Client: The target is an acyl-CoA thioesterase from Sphingomonas: MAFIRQTQVRFAHVDAAGIVFYPRYFEMVNAIVEDLFAACGEDFAELHLRQGKGVPTVNVAIDFTAPSRLGELLDFDLCLMRLGRSALTLGVEARCAGAQRLMGSVTLVRIDLASGASEAWPSDLATRLRNTLMDPAI

The starting nanobody, numbered sequentially along its chain, is: EVQLQESGGGLVQAGGSLRLSCAASGSISGIIRTGWYRQAPGKQREVVAVIFSDGSTDYVDSVKGRFTISRDNAKNTVYLQMNSLKPEDTAVYYCNVRRMVPGSRSEWGKGTLVTVSS

Here is the predicted structure of the unmutated complex.
Amino acid sequence: MAFIRQTQVRFAHVDAAGIVFYPRYFEMVNAIVEDLFAACGEDFAELHLRQGKGVPTVNVAIDFTAPSRLGELLDFDLCLMRLGRSALTLGVEARCAGAQRLMGSVTLVRIDLASGASEAWPSDLATRLRNTLMDPAI
Amino acid sequence: EVQLQESGGGLVQAGGSLRLSCAASGSISGIIRTGWYRQAPGKQREVVAVIFSDGSTDYVDSVKGRFTISRDNAKNTVYLQMNSLKPEDTAVYYCNVRRMVPGSRSEWGKGTLVTVSS
Repeated sequence: MAFIRQTQVRFAHVDAAGIVFYPRYFEMVNAIVEDLFAACGEDFAELHLRQGKGVPTVNVAIDFTAPSRLGELLDFDLCLMRLGRSALTLGVEARCAGAQRLMGSVTLVRIDLASGASEAWPSDLATRLRNTLMDPAI
Repeated sequence: EVQLQESGGGLVQAGGSLRLSCAASGSISGIIRTGWYRQAPGKQREVVAVIFSDGSTDYVDSVKGRFTISRDNAKNTVYLQMNSLKPEDTAVYYCNVRRMVPGSRSEWGKGTLVTVSS
């Protein structure tokens, strides 16, 4: 199935009209990407600070389909669109009470921080990403 | 809604080959990937191979080099060519699609049995 996380729209996310200012969605999406990697055993602090690896975002494409308002609960759904040697493309959707608020994709690349060069996903991590994002959940 | 029809399963001797087919019909726009899963007796269903909308593929390690997933867009059909079959490949094989549409949808076929005798 998919990887799902809920985020509440807070005062810091909205403009004067109480509507989410679009860069705040990118912060929400990034937090959920971090949660995905943590669920796969790759906590971002450990990854970056101890192992010297990174997963920079190299592309984001999002259609904003309806406004989100202060106090609403957004259900974010990540799904696997592509798992390459060093790249991962995630489909992203956010819903509020079943109604769509955004849909799109995010692409990450695994790199060695010292060299800046892309490198392959470790076999164990690729397996956990695949299982988490393509698990045939009940 | 998407309907999936698997075919091509059967009984085969170890070392043999089979080709599974998954024909998709209905609301097929927005499919971002098609995958083959399998479930052996007493085991959990696992992903075997996937083909993404851009044509790229991914395989579980146990089938790399033996299985090939491919797509015929004109027929809306995804194939799994299974070569060098082993008894441990015995399972019910399921086709699954994921669509990126409002409400994100995943659809399953009914499965096709593959039995590999030693």

Consultant: All structures and binding changes here are computational predictions, not experimental observations.

Client: Which way does R33Y move binding?

Consultant: Sharply downward, by prediction. The binder's Arg33, in CDR1, hydrogen-bonds to the backbone of target Leu80 and packs against Met134. With tyrosine there is no reliable pose to inspect, but a rigid ring may be unable to reproduce arginine's flexible reach.

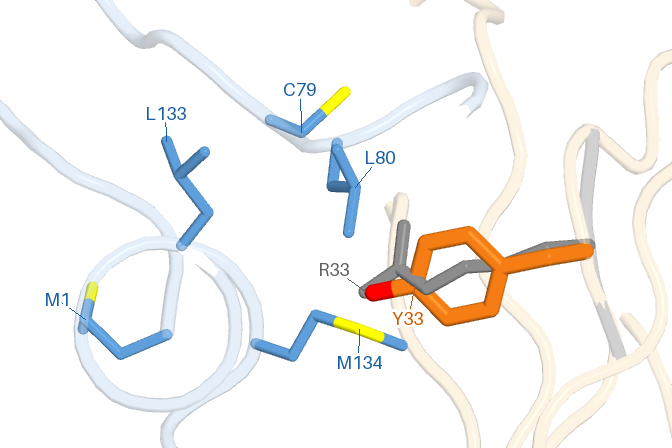
R33Y near target Leu80, Leu133 and Met134, with the old side chain gray, the new one orange and target residues blue. Dashes in these pictures mark polar contacts in a single prediction; some don't hold up in repeat predictions, and the text doesn't count them.

Client: What is the verdict on S56D with P102R?

Consultant: Strongly detrimental in the model. Ser56 in CDR2 only grazes target Arg82, while Pro102 in CDR3 rests on target Met103. The design yields no dependable pose. Losing proline's rigidity could matter, but the two substitutions cannot be judged separately.

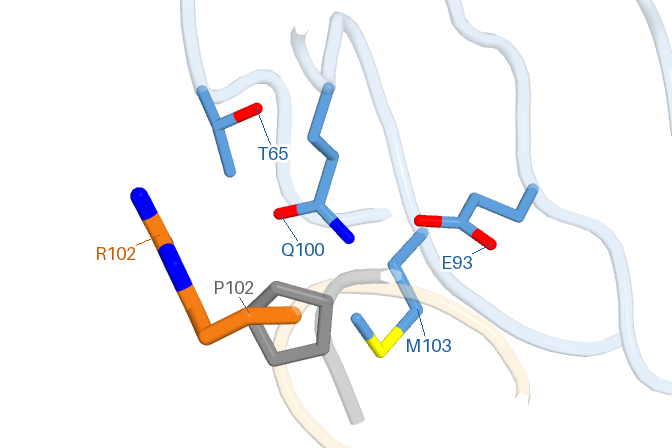
P102R laid onto the earlier design's pose, near target Glu93, Gln100 and Met103.

Client: Would I regret ordering M100F?

Consultant: No, it is predicted to improve binding. Met100 in CDR3 packs against target Gly91, Val92 and Met103. Phenylalanine keeps those contacts and adds Cys79, Met81 and Gly104, while the binder's Phe52 gains target Leu83. Glycines leave room on a strand's surface, which a flat ring probably fills well. This design becomes the parent sequence.

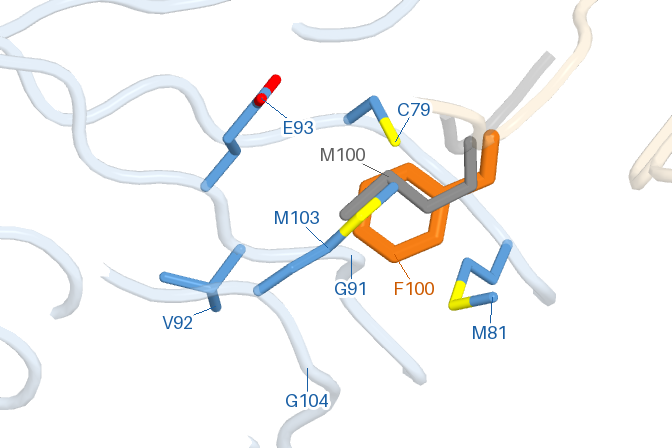
M100F among target Cys79, Met81, Gly91, Val92, Met103 and Gly104.

Client: Is R33Y an improvement on this new parent sequence?

Consultant: No, a predicted regression. Arginine and tyrosine both pack against target Met134 here. Elsewhere, the binder's Tyr37 and Val47 lose Met134, and Phe52 loses target Leu83, suggesting that the ring disturbs how its neighbors sit.

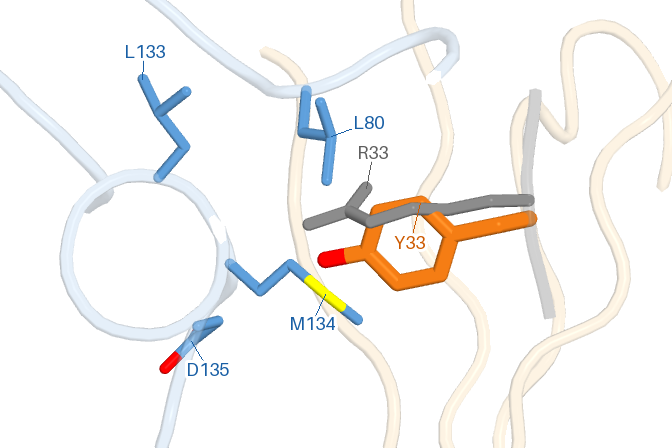
R33Y beside target Leu80, Leu133, Met134 and Asp135.

Client: What should I expect from I32V?

Consultant: Binding is likely improved relative to the parent sequence. This CDR1 position packs against target Met81 with either side chain, so the contacts do not explain the gain. Valine keeps the branched, hydrophobic character with a little less bulk, and it is carried forward.

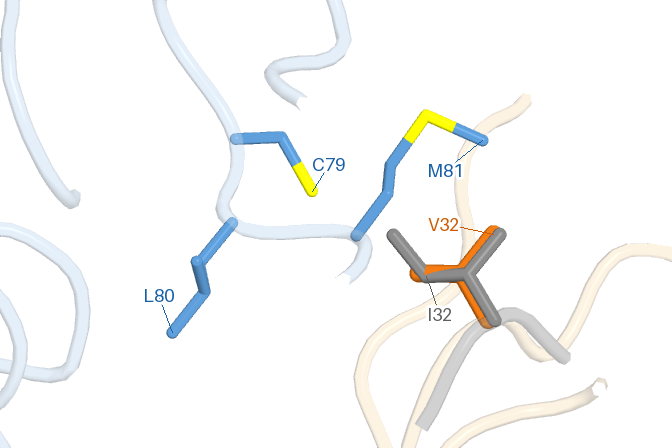
I32V beside target Cys79, Leu80 and Met81.

Client: In which direction do F100M and P102I together take binding?

Consultant: Steeply down, in the prediction. Methionine at 100 gives up target Cys79, Met81 and Gly104. Isoleucine at 102 leaves target Met103 and only brushes Arg95 and Gln100. In the framework, Trp108 gains target Ala137, but Arg45 loses Pro136 and Val47 loses Met134. The earlier comparison favors phenylalanine at 100, though isoleucine's share of the damage is unknown.

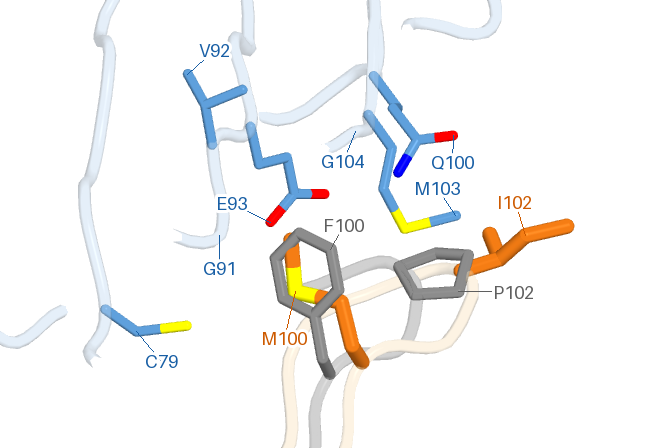
F100M and P102I with target Cys79, Gly91, Val92, Gln100 and Met103.

Client: And the verdict on R33Y with Val32 in place?

Consultant: Detrimental, as computed. In this parent sequence Arg33 hydrogen-bonds to the backbone of target Leu133 and packs against Met134. Tyrosine packs against Leu80 and Met134 but lacks that bond. It falls short in every background tried, suggesting that this spot prefers a flexible, positively charged side chain.

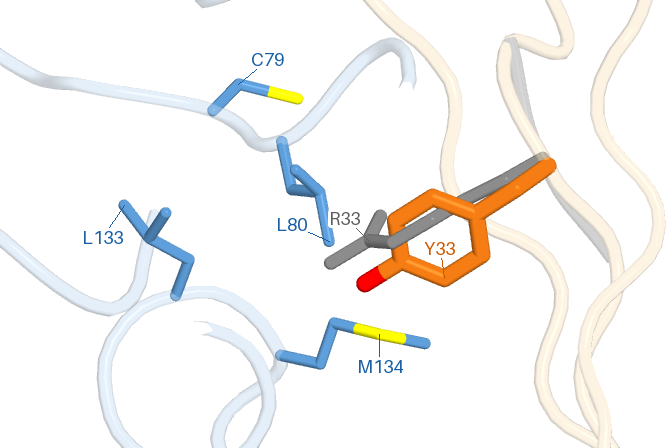
R33Y near target Cys79, Leu80, Leu133 and Met134.

Client: Would I regret ordering D58E with P102N?

Consultant: Probably; predicted binding gets much worse. Asp58 in CDR2 forms a salt bridge with target Arg130, and Pro102 packs against target Met103. Glutamate keeps the charge but lengthens the side chain, while asparagine puts a polar group at a hydrophobic contact. No credible pose emerges, and either substitution could be responsible.

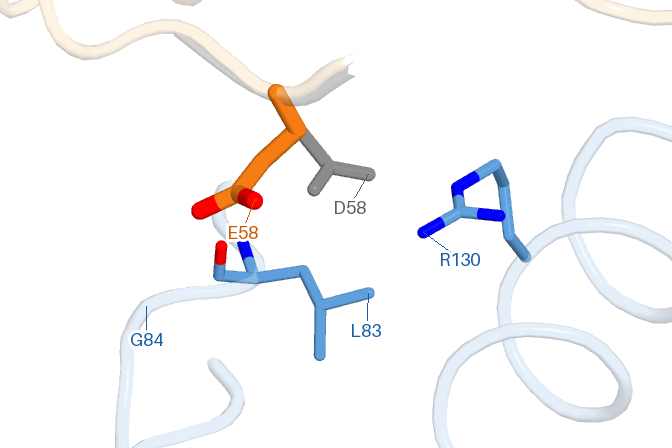
D58E laid onto the earlier design's pose, near target Leu83, Gly84 and Arg130.

Client: Does D58F alone represent an improvement?

Consultant: No, the model indicates a regression. Phenylalanine packs against target Arg130 and Met134 but cannot form the salt bridge. The binder's Asp54 gains packing against target Arg82, while Val47 loses Arg130 and Met134, and Tyr37 also loses Met134. The ring's contacts apparently do not repay the lost charge pair and framework packing.

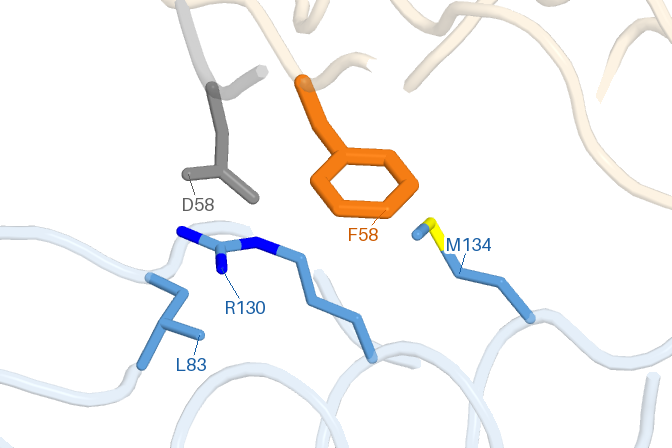
D58F beside target Leu83, Arg130 and Met134.

Client: What is the expected outcome of G103S?

Consultant: Likely severely impaired binding. The binder's Gly103, in CDR3, makes a backbone hydrogen bond to target Glu93. Serine merely skims Glu93, Arg95 and Gln100. Pro102 also loses target Met103, Arg98 its salt bridge to target Asp77, and Val47 its contact with target Met134. The loop may need a backbone shape that glycine adopts more easily.

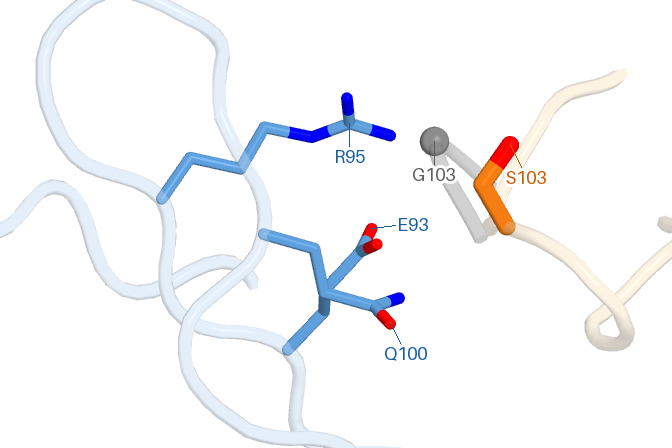
G103S with the old binder laid onto the new pose, near target Glu93, Arg95 and Gln100.

Client: Does S104N shift binding up or down?

Consultant: Down, according to the prediction. Ser104 in CDR3 lies at the fringe of target Asp77 and Glu93. Asparagine hydrogen-bonds to both and packs against Asp77, so the contacts alone do not explain the decline. New hydrogen bonds need not help, since polar groups must give up water to form them.

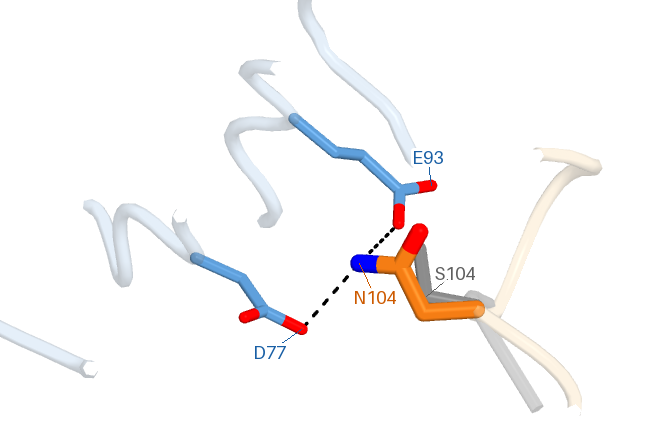
S104N beside target Asp77 and Glu93.

Client: Your verdict on F100A?

Consultant: Predicted to be highly detrimental. Phe100 spans the target's strand surface from Cys79 and Met81 to Met103 and Gly104, and with alanine the model finds no convincing pose. A methyl group presumably leaves most of that patch uncovered.

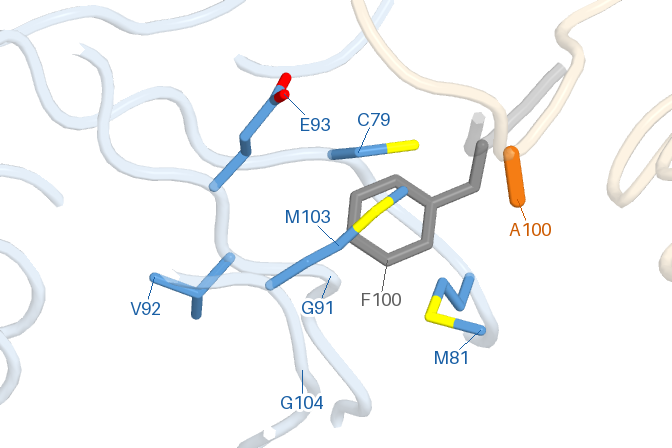
F100A laid onto the earlier design's pose, among target Cys79, Met81, Gly91, Val92 and Met103.

Client: Is S56G an order I would regret?

Consultant: No, binding is expected to improve. Serine and glycine both make only marginal contact with target Arg82, but the nearby binder residue Asp54 now packs against that arginine. Glycine may let the CDR2 turn settle closer. This design becomes the parent sequence.

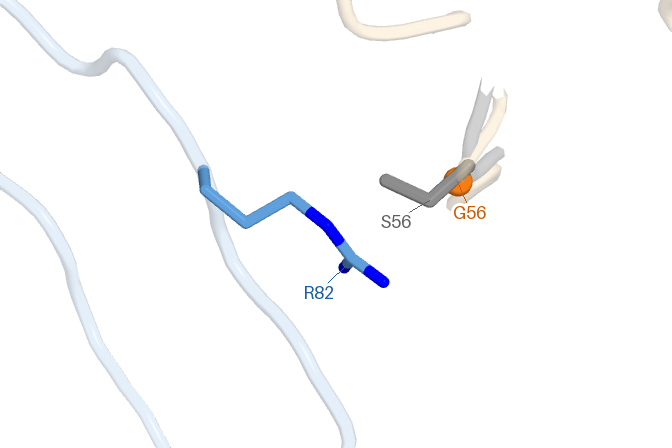
S56G near target Arg82.

Client: Does P102W improve on it?

Consultant: No, it is a modelled regression. Tryptophan trades proline's contact with target Met103 for Ala99 and Gln100. The binder's Arg33 and Arg98 gain salt bridges to target Asp135, and Asp58 gains packing against Arg130. However, Arg33 and Val50 lose target Met134, and Tyr37 loses Pro136. Compact, rigid proline seems to seat the loop better.

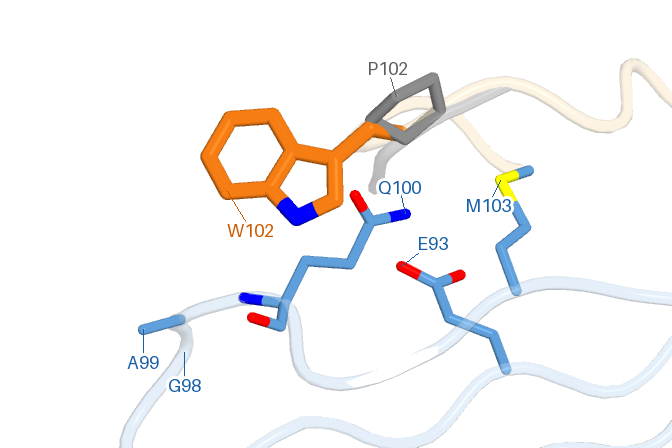
P102W near target Glu93, Ala99, Gln100 and Met103.

Client: What do you expect from Y59W with F100L?

Consultant: Binding is likely far weaker than for the parent sequence. Tyr59 in CDR2 has only glancing contact with target Arg130, whereas Phe100 covers the patch around target Gly91 and Val92. No trustworthy pose results. Leucine lacks the broad, flat face of a ring, which would fit the other results at 100, but tryptophan could also be at fault.

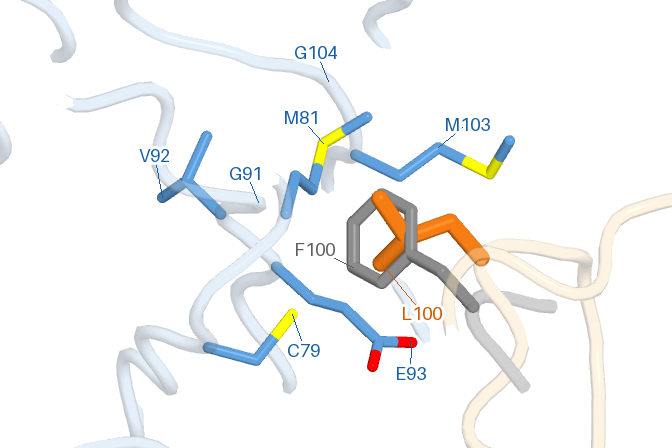
F100L laid onto the earlier design's pose, among target Cys79, Met81, Gly91, Val92 and Met103.

Client: Which way do V50I and Y59M together move binding?

Consultant: Upward, by prediction. In CDR2, Val50 packs against target Met134, whereas isoleucine only brushes Leu80. Position 59 stays at the edge of target Arg130 with either residue. The binder's Arg33 shifts its packing from Met134 to Leu80, and both it and Arg98 gain salt bridges to target Asp135, while Tyr37 loses target Pro136.

The benefit may come from that rearrangement, although the same bridges appear with P102W and so guarantee nothing. Neither substitution can be credited alone, and both are kept.

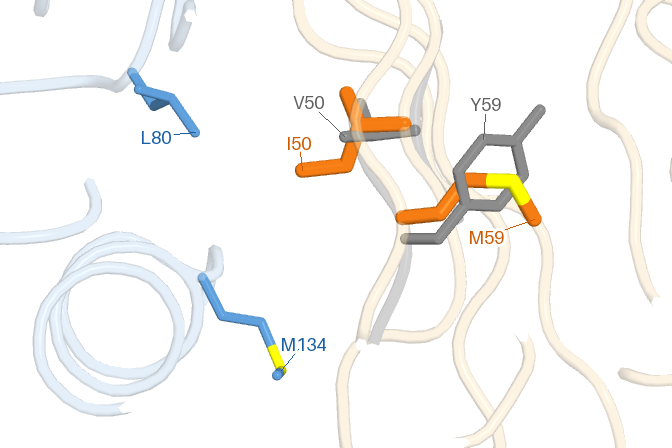
V50I and Y59M with target Leu80 and Met134.

Client: Which design is best overall?

Consultant: The one combining I32V, V50I, S56G, Y59M and M100F. It has a confidently modelled interface and is predicted to bind far better than the starting nanobody.

Its sequence is: EVQLQESGGGLVQAGGSLRLSCAASGSISGIVRTGWYRQAPGKQREVVAIIFSDGGTDMVDSVKGRFTISRDNAKNTVYLQMNSLKPEDTAVYYCNVRRFVPGSRSEWGKGTLVTVSS

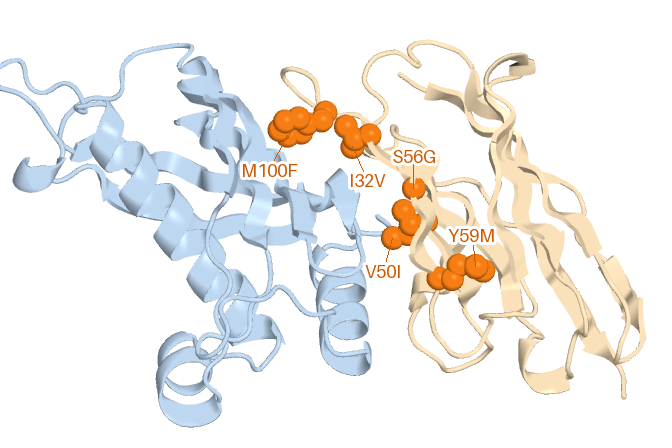
The final complex, with the target pale blue, the binder pale orange and side chains that differ from the start as orange spheres.

Client: What does this target want from a binder?

Consultant: The predictions favor hydrophobic cover for its strands. The binder's Phe100 lies across target Cys79, Met81, Gly91, Val92, Met103 and Gly104, flanked by a small Val32 on Met81 and a rigid Pro102 on Met103. The aromatic Phe52 covers target Leu80 through Leu83.

Around that center, they favor complementary charges: binder Asp54 against target Arg82, Asp58 against Arg130, and Arg33 and Arg98 against Asp135. Arg33 also bonds to the backbone of target Leu80. The framework contributes too, with Tyr37 and Trp108 on the target's Met134 loop and Val47 on Arg130, although those binder positions are untested. Glycine is preferred to serine at binder positions 56 and 103, and Ile50 and Met59 are supported only as a pair.

In the binder, the predictions argue against tyrosine at 33, phenylalanine at 58, asparagine at 104, smaller or nonaromatic residues at 100, and replacing Pro102, though only tryptophan is tested alone there. Extra contacts are not enough, especially when they cost packing or charge pairs elsewhere.